Student: The target is a predicted transcriptional regulator from Gemmiger. Its site is a largely helical surface of hydrophobic side chains mixed with polar and charged ones.

Target sequence: MKKQNSLYRMTTSEMQIMTYLWNSKEPAIASQIVSDLIPTQNCTWKPRSVFTILKSLSEKDLIHDVGYVRTGKTYSRKFAPKVSRAEYLAMQVMNELPDQELPEFLEFFQGKVG

Starting minibinder, 65 residues: MPSRSRLRERLRSPFYRIFLRIYRRFRRQARRQGRYAGAEYTEEEVLEVMGEVAAALERMLRRRQ

This is the structural model for those sequences.
Amino acid sequence: MKKQNSLYRMTTSEMQIMTYLWNSKEPAIASQIVSDLIPTQNCTWKPRSVFTILKSLSEKDLIHDVGYVRTGKTYSRKFAPKVSRAEYLAMQVMNELPDQELPEFLEFFQGKVG
Amino acid sequence: MPSRSRLRERLRSPFYRIFLRIYRRFRRQARRQGRYAGAEYTEEEVLEVMGEVAAALERMLRRRQ
Repeated sequence: MKKQNSLYRMTTSEMQIMTYLWNSKEPAIASQIVSDLIPTQNCTWKPRSVFTILKSLSEKDLIHDVGYVRTGKTYSRKFAPKVSRAEYLAMQVMNELPDQELPEFLEFFQGKVG
Repeated sequence: MPSRSRLRERLRSPFYRIFLRIYRRFRRQARRQGRYAGAEYTEEEVLEVMGEVAAALERMLRRRQ
């Protein structure tokens, strides 16, 4: 349980990129993420950190590579959420509840109790 | 029609309280994006999100099989 908690917990910078990806209609490349987020006044990270943050999100199974696009004479990886916002919150529920209680959680909120 | 009684039972549930703690933590983390700054949420919003989360949890648990 403790190790799963640390694997699913996002830093502020990770949440900023993750939220950007959840709000995007299409997968995004790192240069696009930098271009859109760095100018914001609440950005907590610097451009050179973008790949470190993306790597951390990928190691947490929160994002994945979904192809590439040509950028000049080279190619850039495209990133997309691997989990939806609802799936992320479900992961938090799994971290907070013992496995034995998960079926009861589902029954209660899917309307099977009553 | 006992829908009012069922709503009150759901709001008192330990499962609702645990989810509400998780959801509040999530919203606090997202506040720095400006989108959730100072925004209130309703019990209807929380219950709607809980339904989405329960459906996601069910799918995720089935994948483990």

Tutor: The structures and their effects on binding are all computed, and none has been checked by experiment.

Student: Round 1 makes M50W and A56W in the binder's third helix, where Met50 touches target Phe109 and Ala56 touches target Ala86 and Glu87. What happens?

Tutor: Predicted binding is greatly reduced. Trp56 keeps the same partners, Trp50 has no lasting contact, and the binder shifts, separating its Gln33 from target Gln16 and Thr19. One or both rings are probably too bulky. The starting design remains the template, the best so far.

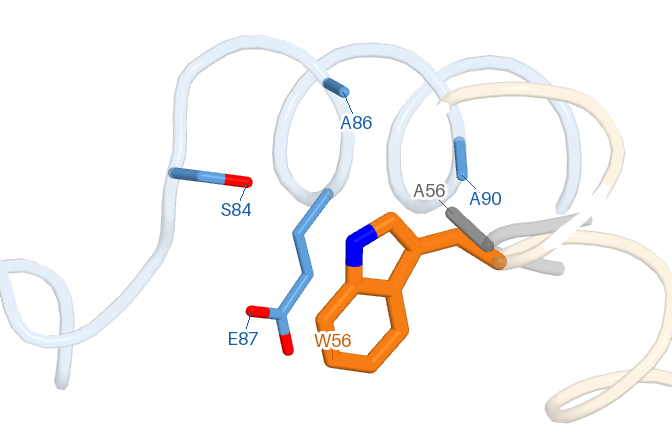
A56W beside target Ala86 and Glu87, with the old side chain gray, the new orange and target residues blue. Dashes in these pictures mark polar contacts in a single prediction; only those that persist from model to model count as bonds in the text.

Student: Round 2 makes M50G and V53A. Met50 rests on target Phe109, and Val53 on target Ala86, Leu89 and Ala90.

Tutor: Predicted binding is improved, and both substitutions enter the template. Gly50 grazes target Phe109, and Ala53 keeps only Leu89. Binder Phe19 now reaches target Leu89 and Phe109, and binder Leu47 reaches Phe108. Removing bulk may let these neighbors settle against the target.

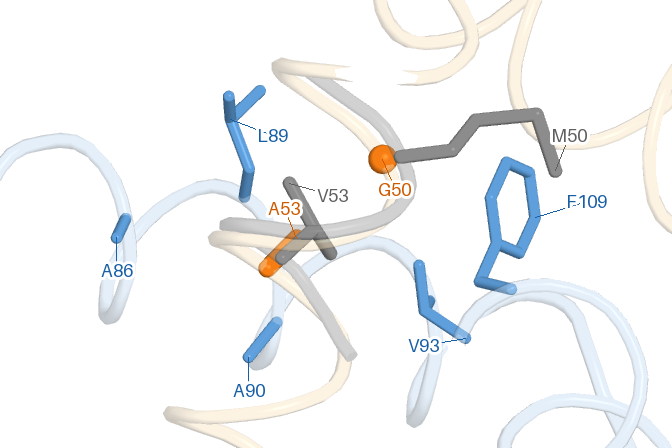
V53A and M50G near target Leu89 and Phe109.

Student: Round 3 pairs Y16F with A53V. Second-helix Tyr16 touches target Phe108, and Ala53 touches target Leu89.

Tutor: Predicted binding is essentially unchanged, so the template stays. Phe16 keeps its partner, and Val53 regains target Ala86 and Ala90. Valine seems acceptable here when position 50 is glycine.

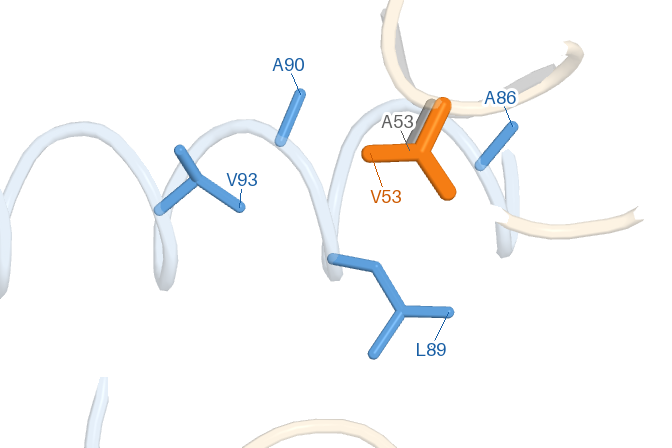
A53V among target Ala86, Leu89 and Ala90.

Student: Round 4 tries F26T and G50V. Second-helix Phe26 sits among target Met15, Trp22, Arg85, Tyr88 and Leu89, while Gly50 skims Phe109.

Tutor: The modelled interaction gets much weaker. Thr26 only brushes target Leu89, and Val50 meets target Phe109, which binder Phe19 loses. An emptied pocket and renewed crowding could both contribute.

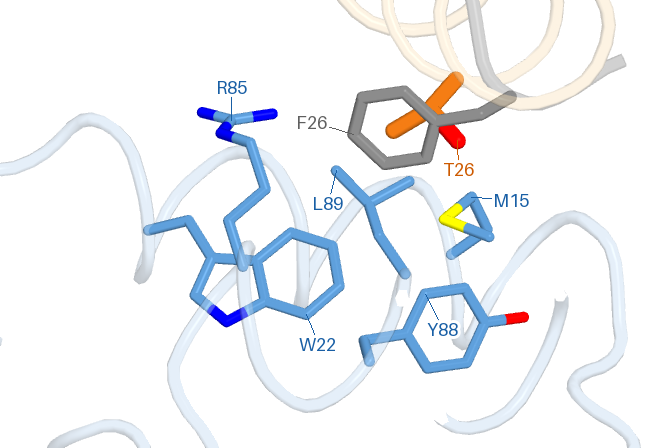
F26T amid target Met15, Trp22, Tyr88 and Leu89.

Student: What about M60K and L61F in round 5? Late in the third helix, Met60 contacts target Glu87 and Met94, and Leu61 contacts target Leu102.

Tutor: The variant badly underperforms in silico, with no reliable placement on the target. A partly buried charge or an oversized ring might be responsible.

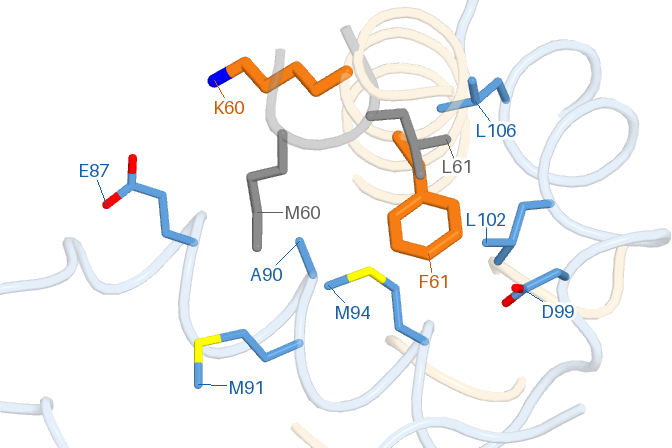
M60K and L61F overlaid on the template's pose, near target Glu87, Met94 and Leu102.

Student: Round 6 makes R32L and R64E. Binder Arg32 has a backbone hydrogen bond to target Asn42, and binder Arg64 forms a salt bridge with target Asp99, near target Lys3.

Tutor: The modelled interaction holds about steady, and the template stays. Leu32 hardly reaches target Thr19, and Glu64 has no consistent partner, so neither arginine appears essential.

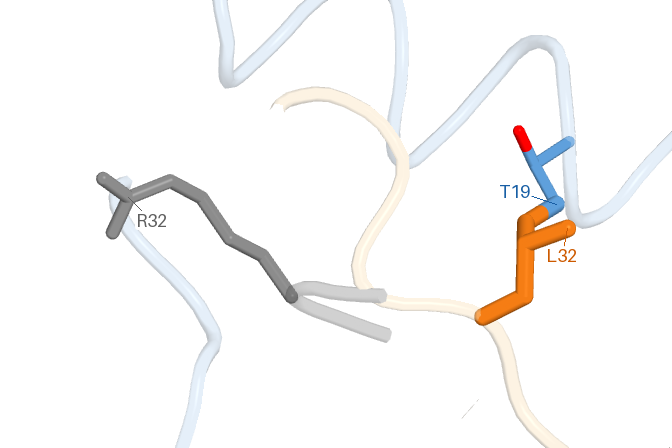
R32L near target Thr19, with the template overlaid on the new pose.

Student: Round 7 combines R32K, at that same Asn42 contact, with A54P. Third-helix Ala54 lies against target Phe105, Leu106 and Gln110.

Tutor: This is predicted to destabilize the complex severely, leaving its arrangement uncertain. Proline is the likelier cause, since it disrupts helical hydrogen bonding.

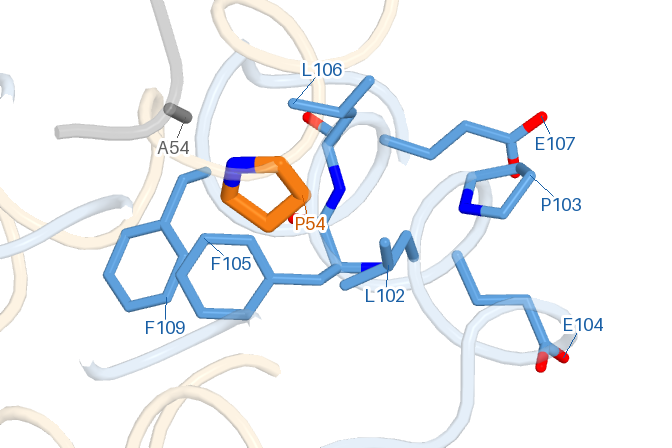
A54P overlaid on the template's pose, by target Phe105 and Leu106.

Student: Round 8 brings F15H and G50I. Second-helix Phe15 touches target Leu97, Glu104, Phe105 and Phe108, and Gly50 grazes Phe109.

Tutor: Predicted binding is sharply reduced, and no dependable pose emerges. Histidine may be too polar for that patch, and isoleucine may crowd target Phe109.

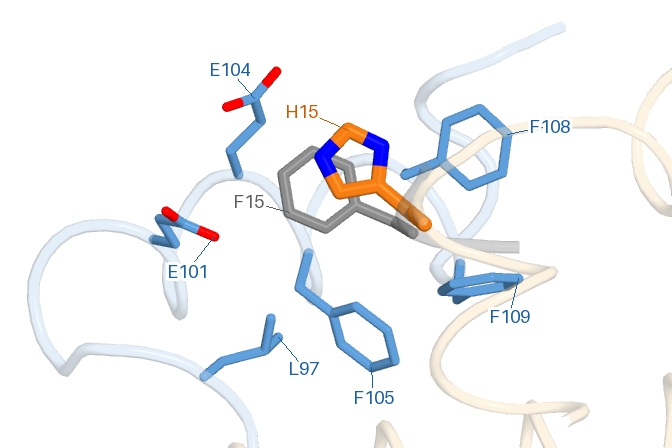
F15H beside target Leu97, Glu104, Phe105 and Phe108.

Student: Round 9 has E58I and M60N. Binder Glu58 touches target Leu106 and hydrogen-bonds to Gln110, while binder Met60 meets Glu87 and Met94.

Tutor: The pair underperforms heavily in silico and cannot be placed with confidence. Isoleucine cannot make that side-chain hydrogen bond, and asparagine is shorter and more polar than methionine. Either could matter.

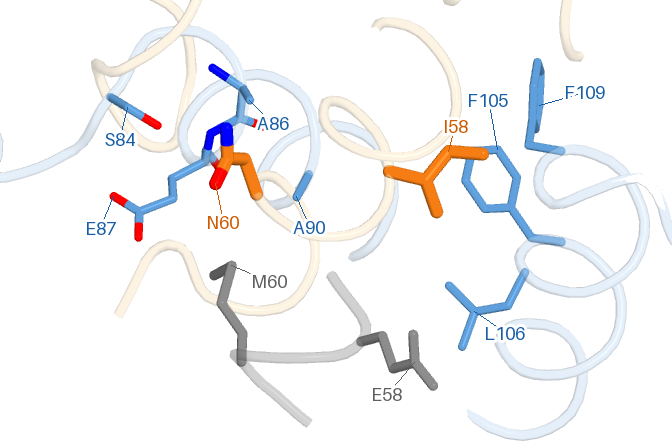
E58I and M60N overlaid on the template's pose, near target Glu87 and Leu106.

Student: And F19S with R64Y in round 10? Second-helix Phe19 contacts target Leu89, Val93, Phe105 and Phe109, and Arg64 pairs with target Asp99.

Tutor: The modelled interaction gets far weaker, without a trustworthy pose. Since position 64 tolerates glutamate, losing the ring that spans this hydrophobic patch is the likelier explanation.

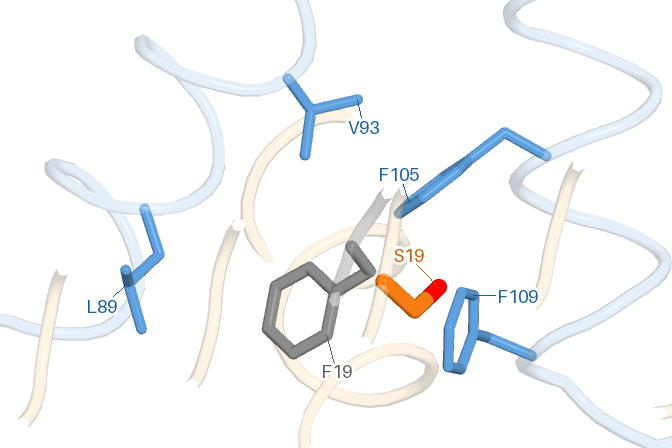
F19S overlaid on the template's pose, among target Leu89, Val93, Phe105 and Phe109.

Student: Round 11 makes R10E and R32M. First-helix Arg10 leans on target Phe108 and hydrogen-bonds to its backbone, while Arg32 bonds to target Asn42.

Tutor: Predicted binding is about the same, so neither is kept. Glu10 still touches target Phe108 and gains a salt bridge to target Lys112, while Met32 meets target Thr12. The gains may simply offset the lost hydrogen bonds.

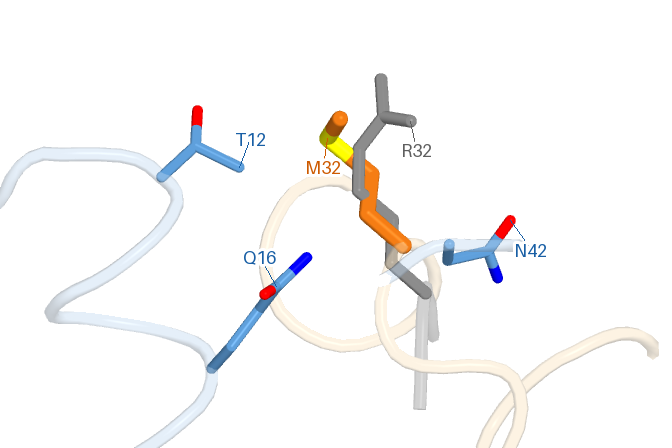
R32M near target Thr12, Gln16 and Asn42.

Student: Round 12 swaps rings with F15Y and Y16F. Both old residues touch target Phe108, and Phe15 also meets Leu97, Glu104 and Phe105.

Tutor: It roughly ties in silico, leaving the template in place. Both rings keep their packing, and Tyr15 adds hydrogen bonds to target Glu101 and Glu104. These may merely replace bonds to water.

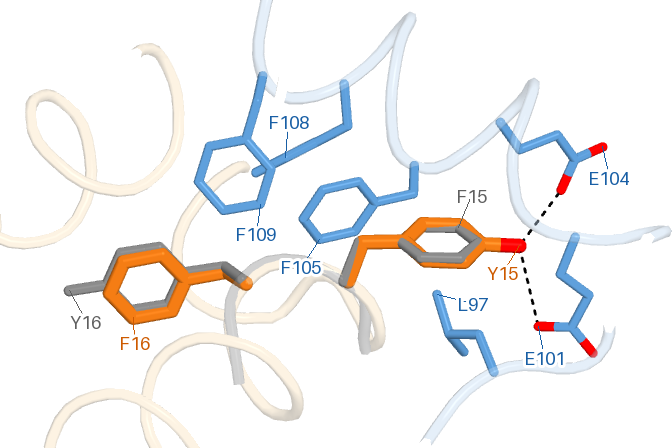
F15Y and Y16F beside target Glu101, Glu104 and Phe108.

Student: Round 13 joins Y16F with R32E, at the contacts with target Phe108 and Asn42 respectively.

Tutor: Predicted binding is effectively unchanged, as is the template. Phe16 holds target Phe108, and Glu32 finds no regular partner. The tyrosine hydroxyl and the arginine's charge both look dispensable.

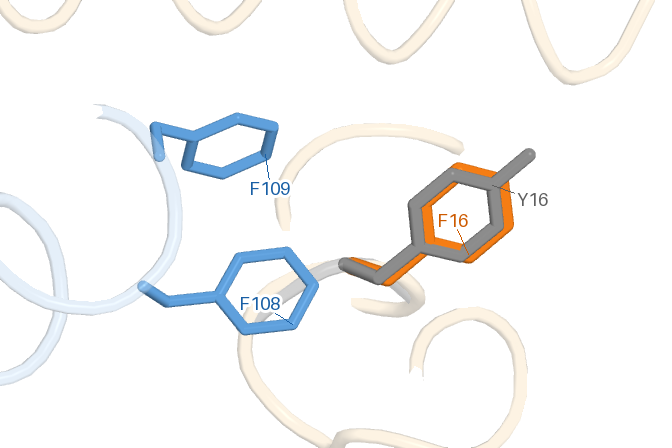
Y16F next to target Phe108 and Phe109.

Student: Round 14 tries G51Q and A53L in the third helix. Gly51 brushes target Phe109, and Ala53 touches target Leu89.

Tutor: Together they are predicted to destabilize the complex strongly. Gln51 hydrogen-bonds to the backbone of target Phe109, and Leu53 reaches target Leu89, Ala90, Val93 and Phe105. However, binder Phe19 loses Val93 and binder Ala54 loses Phe105, suggesting that added bulk displaces better packing.

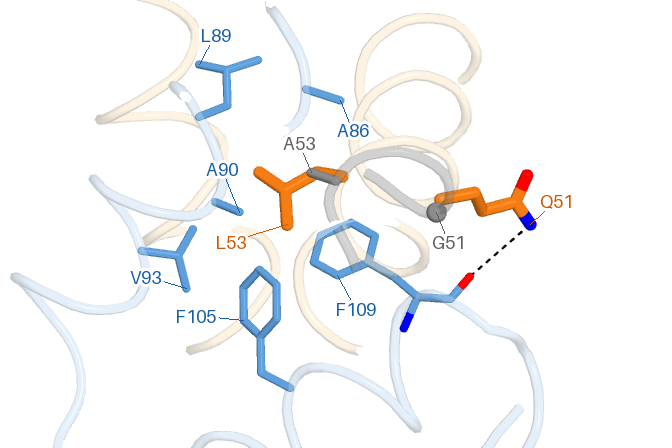
A53L and G51Q near target Leu89, Val93, Phe105 and Phe109.

Student: Round 15 makes Q29L and A54Y. Second-helix Gln29 touches target Met15, and Ala54 faces target Phe105, Leu106 and Gln110.

Tutor: Predicted binding is much reduced, and the pose is unresolved. Tyrosine may not fit alanine's space, though the leucine could also contribute.

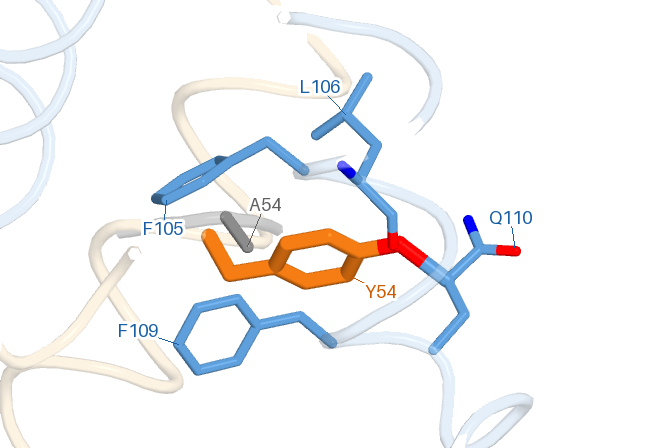
A54Y beside target Phe105, Leu106 and Gln110.

Student: Round 16 changes a binder loop with R35E and A37V. Neither Arg35 nor Ala37 consistently touches the target.

Tutor: The variant outperforms the template in silico and replaces it. Glu35 touches target Thr19, hydrogen-bonds to Asn23 and forms a salt bridge with Arg85. Binder Gln33 gains target Met15 and Asn42, while Val37 has no steady partner. Charge complementarity plausibly helps, although the two substitutions are not tested separately.

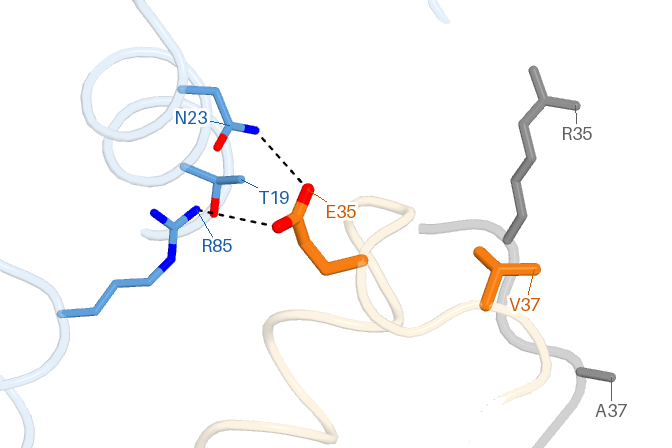
R35E and A37V with target Thr19, Asn23 and Arg85, the earlier binder overlaid on the new pose.

Student: Round 17 makes Q33V and R64V. Gln33 touches target Met15, Gln16 and Thr19 and hydrogen-bonds to Asn42, while Arg64 now just grazes target Met94.

Tutor: The modelled interaction scarcely changes, so neither is adopted. Val33 packs against target Thr12, Met15 and Gln16, perhaps compensating for the lost bonds to Asn42. Val64 makes no lasting contact.

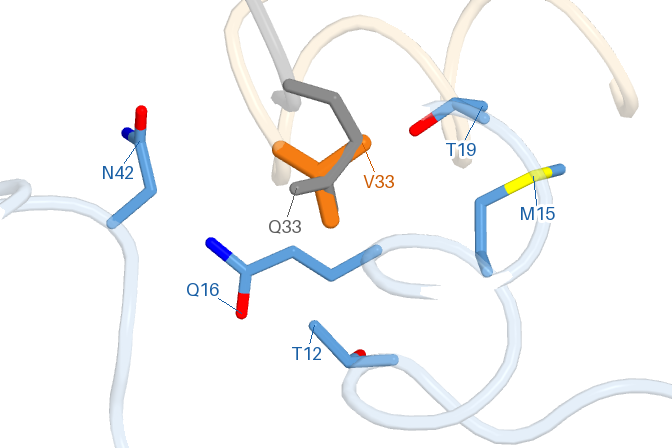
Q33V among target Thr12, Met15, Gln16 and Asn42.

Student: Round 18 pairs Y16I with Q29L. Tyr16 touches target Phe108, while Gln29 touches target Met15 and hydrogen-bonds to the backbone of target Met10.

Tutor: Predicted binding is greatly reduced. Ile16 contacts target Phe108 and Phe109, and Leu29 contacts target Thr12 and Met15, but binder Ser13, Phe19 and Gln33 lose some packing. The missing ring, the missing hydrogen bond or both may explain it.

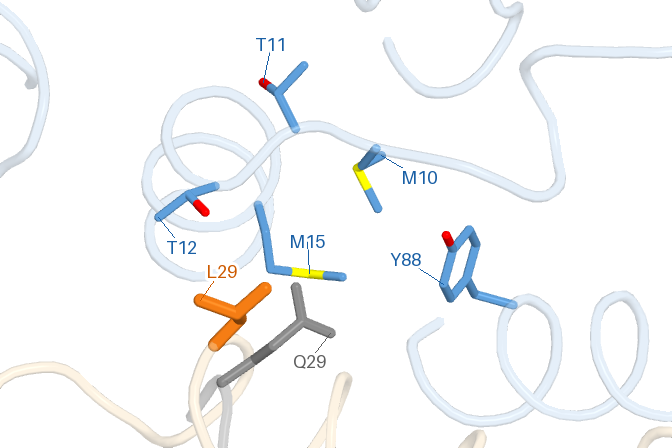
Q29L near target Met10, Thr12 and Met15.

Student: Which design is best overall?

Tutor: The round 16 template, carrying M50G, V53A, R35E and A37V, far outperforms the start in silico.

Its sequence: MPSRSRLRERLRSPFYRIFLRIYRRFRRQARRQGEYVGAEYTEEEVLEVGGEAAAALERMLRRRQ

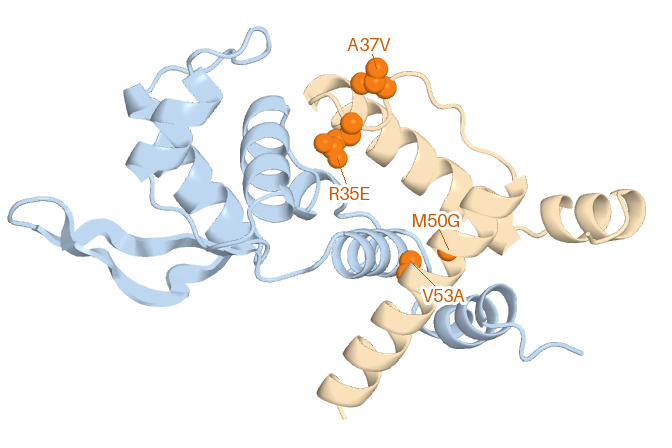
The final complex, with the target pale blue, the binder pale orange and side chains differing from the start as orange spheres.

Student: What does this target want from a binder?

Tutor: The predictions favor aromatic rings at binder positions 15, 16 and 19 against the hydrophobic surface around target Phe105, Phe108 and Phe109, and at 26 in the pocket by target Trp22. Along the binder's third helix, they favor small residues at 50, 51 and 54, alanine or valine at 53, and retaining hydrophobic Leu57, Met60 and Leu61. Among polar binder residues, they favor Gln29 and Glu58 for hydrogen bonds and Glu35 opposite target Arg85, while positions 10, 32, 33 and 64 look permissive.

Because substitutions come in pairs, these preferences are inferences. They argue against stripping the aromatic rings, making hydrophobic contacts strongly polar, or putting bulk or proline where the third helix lies close to the target.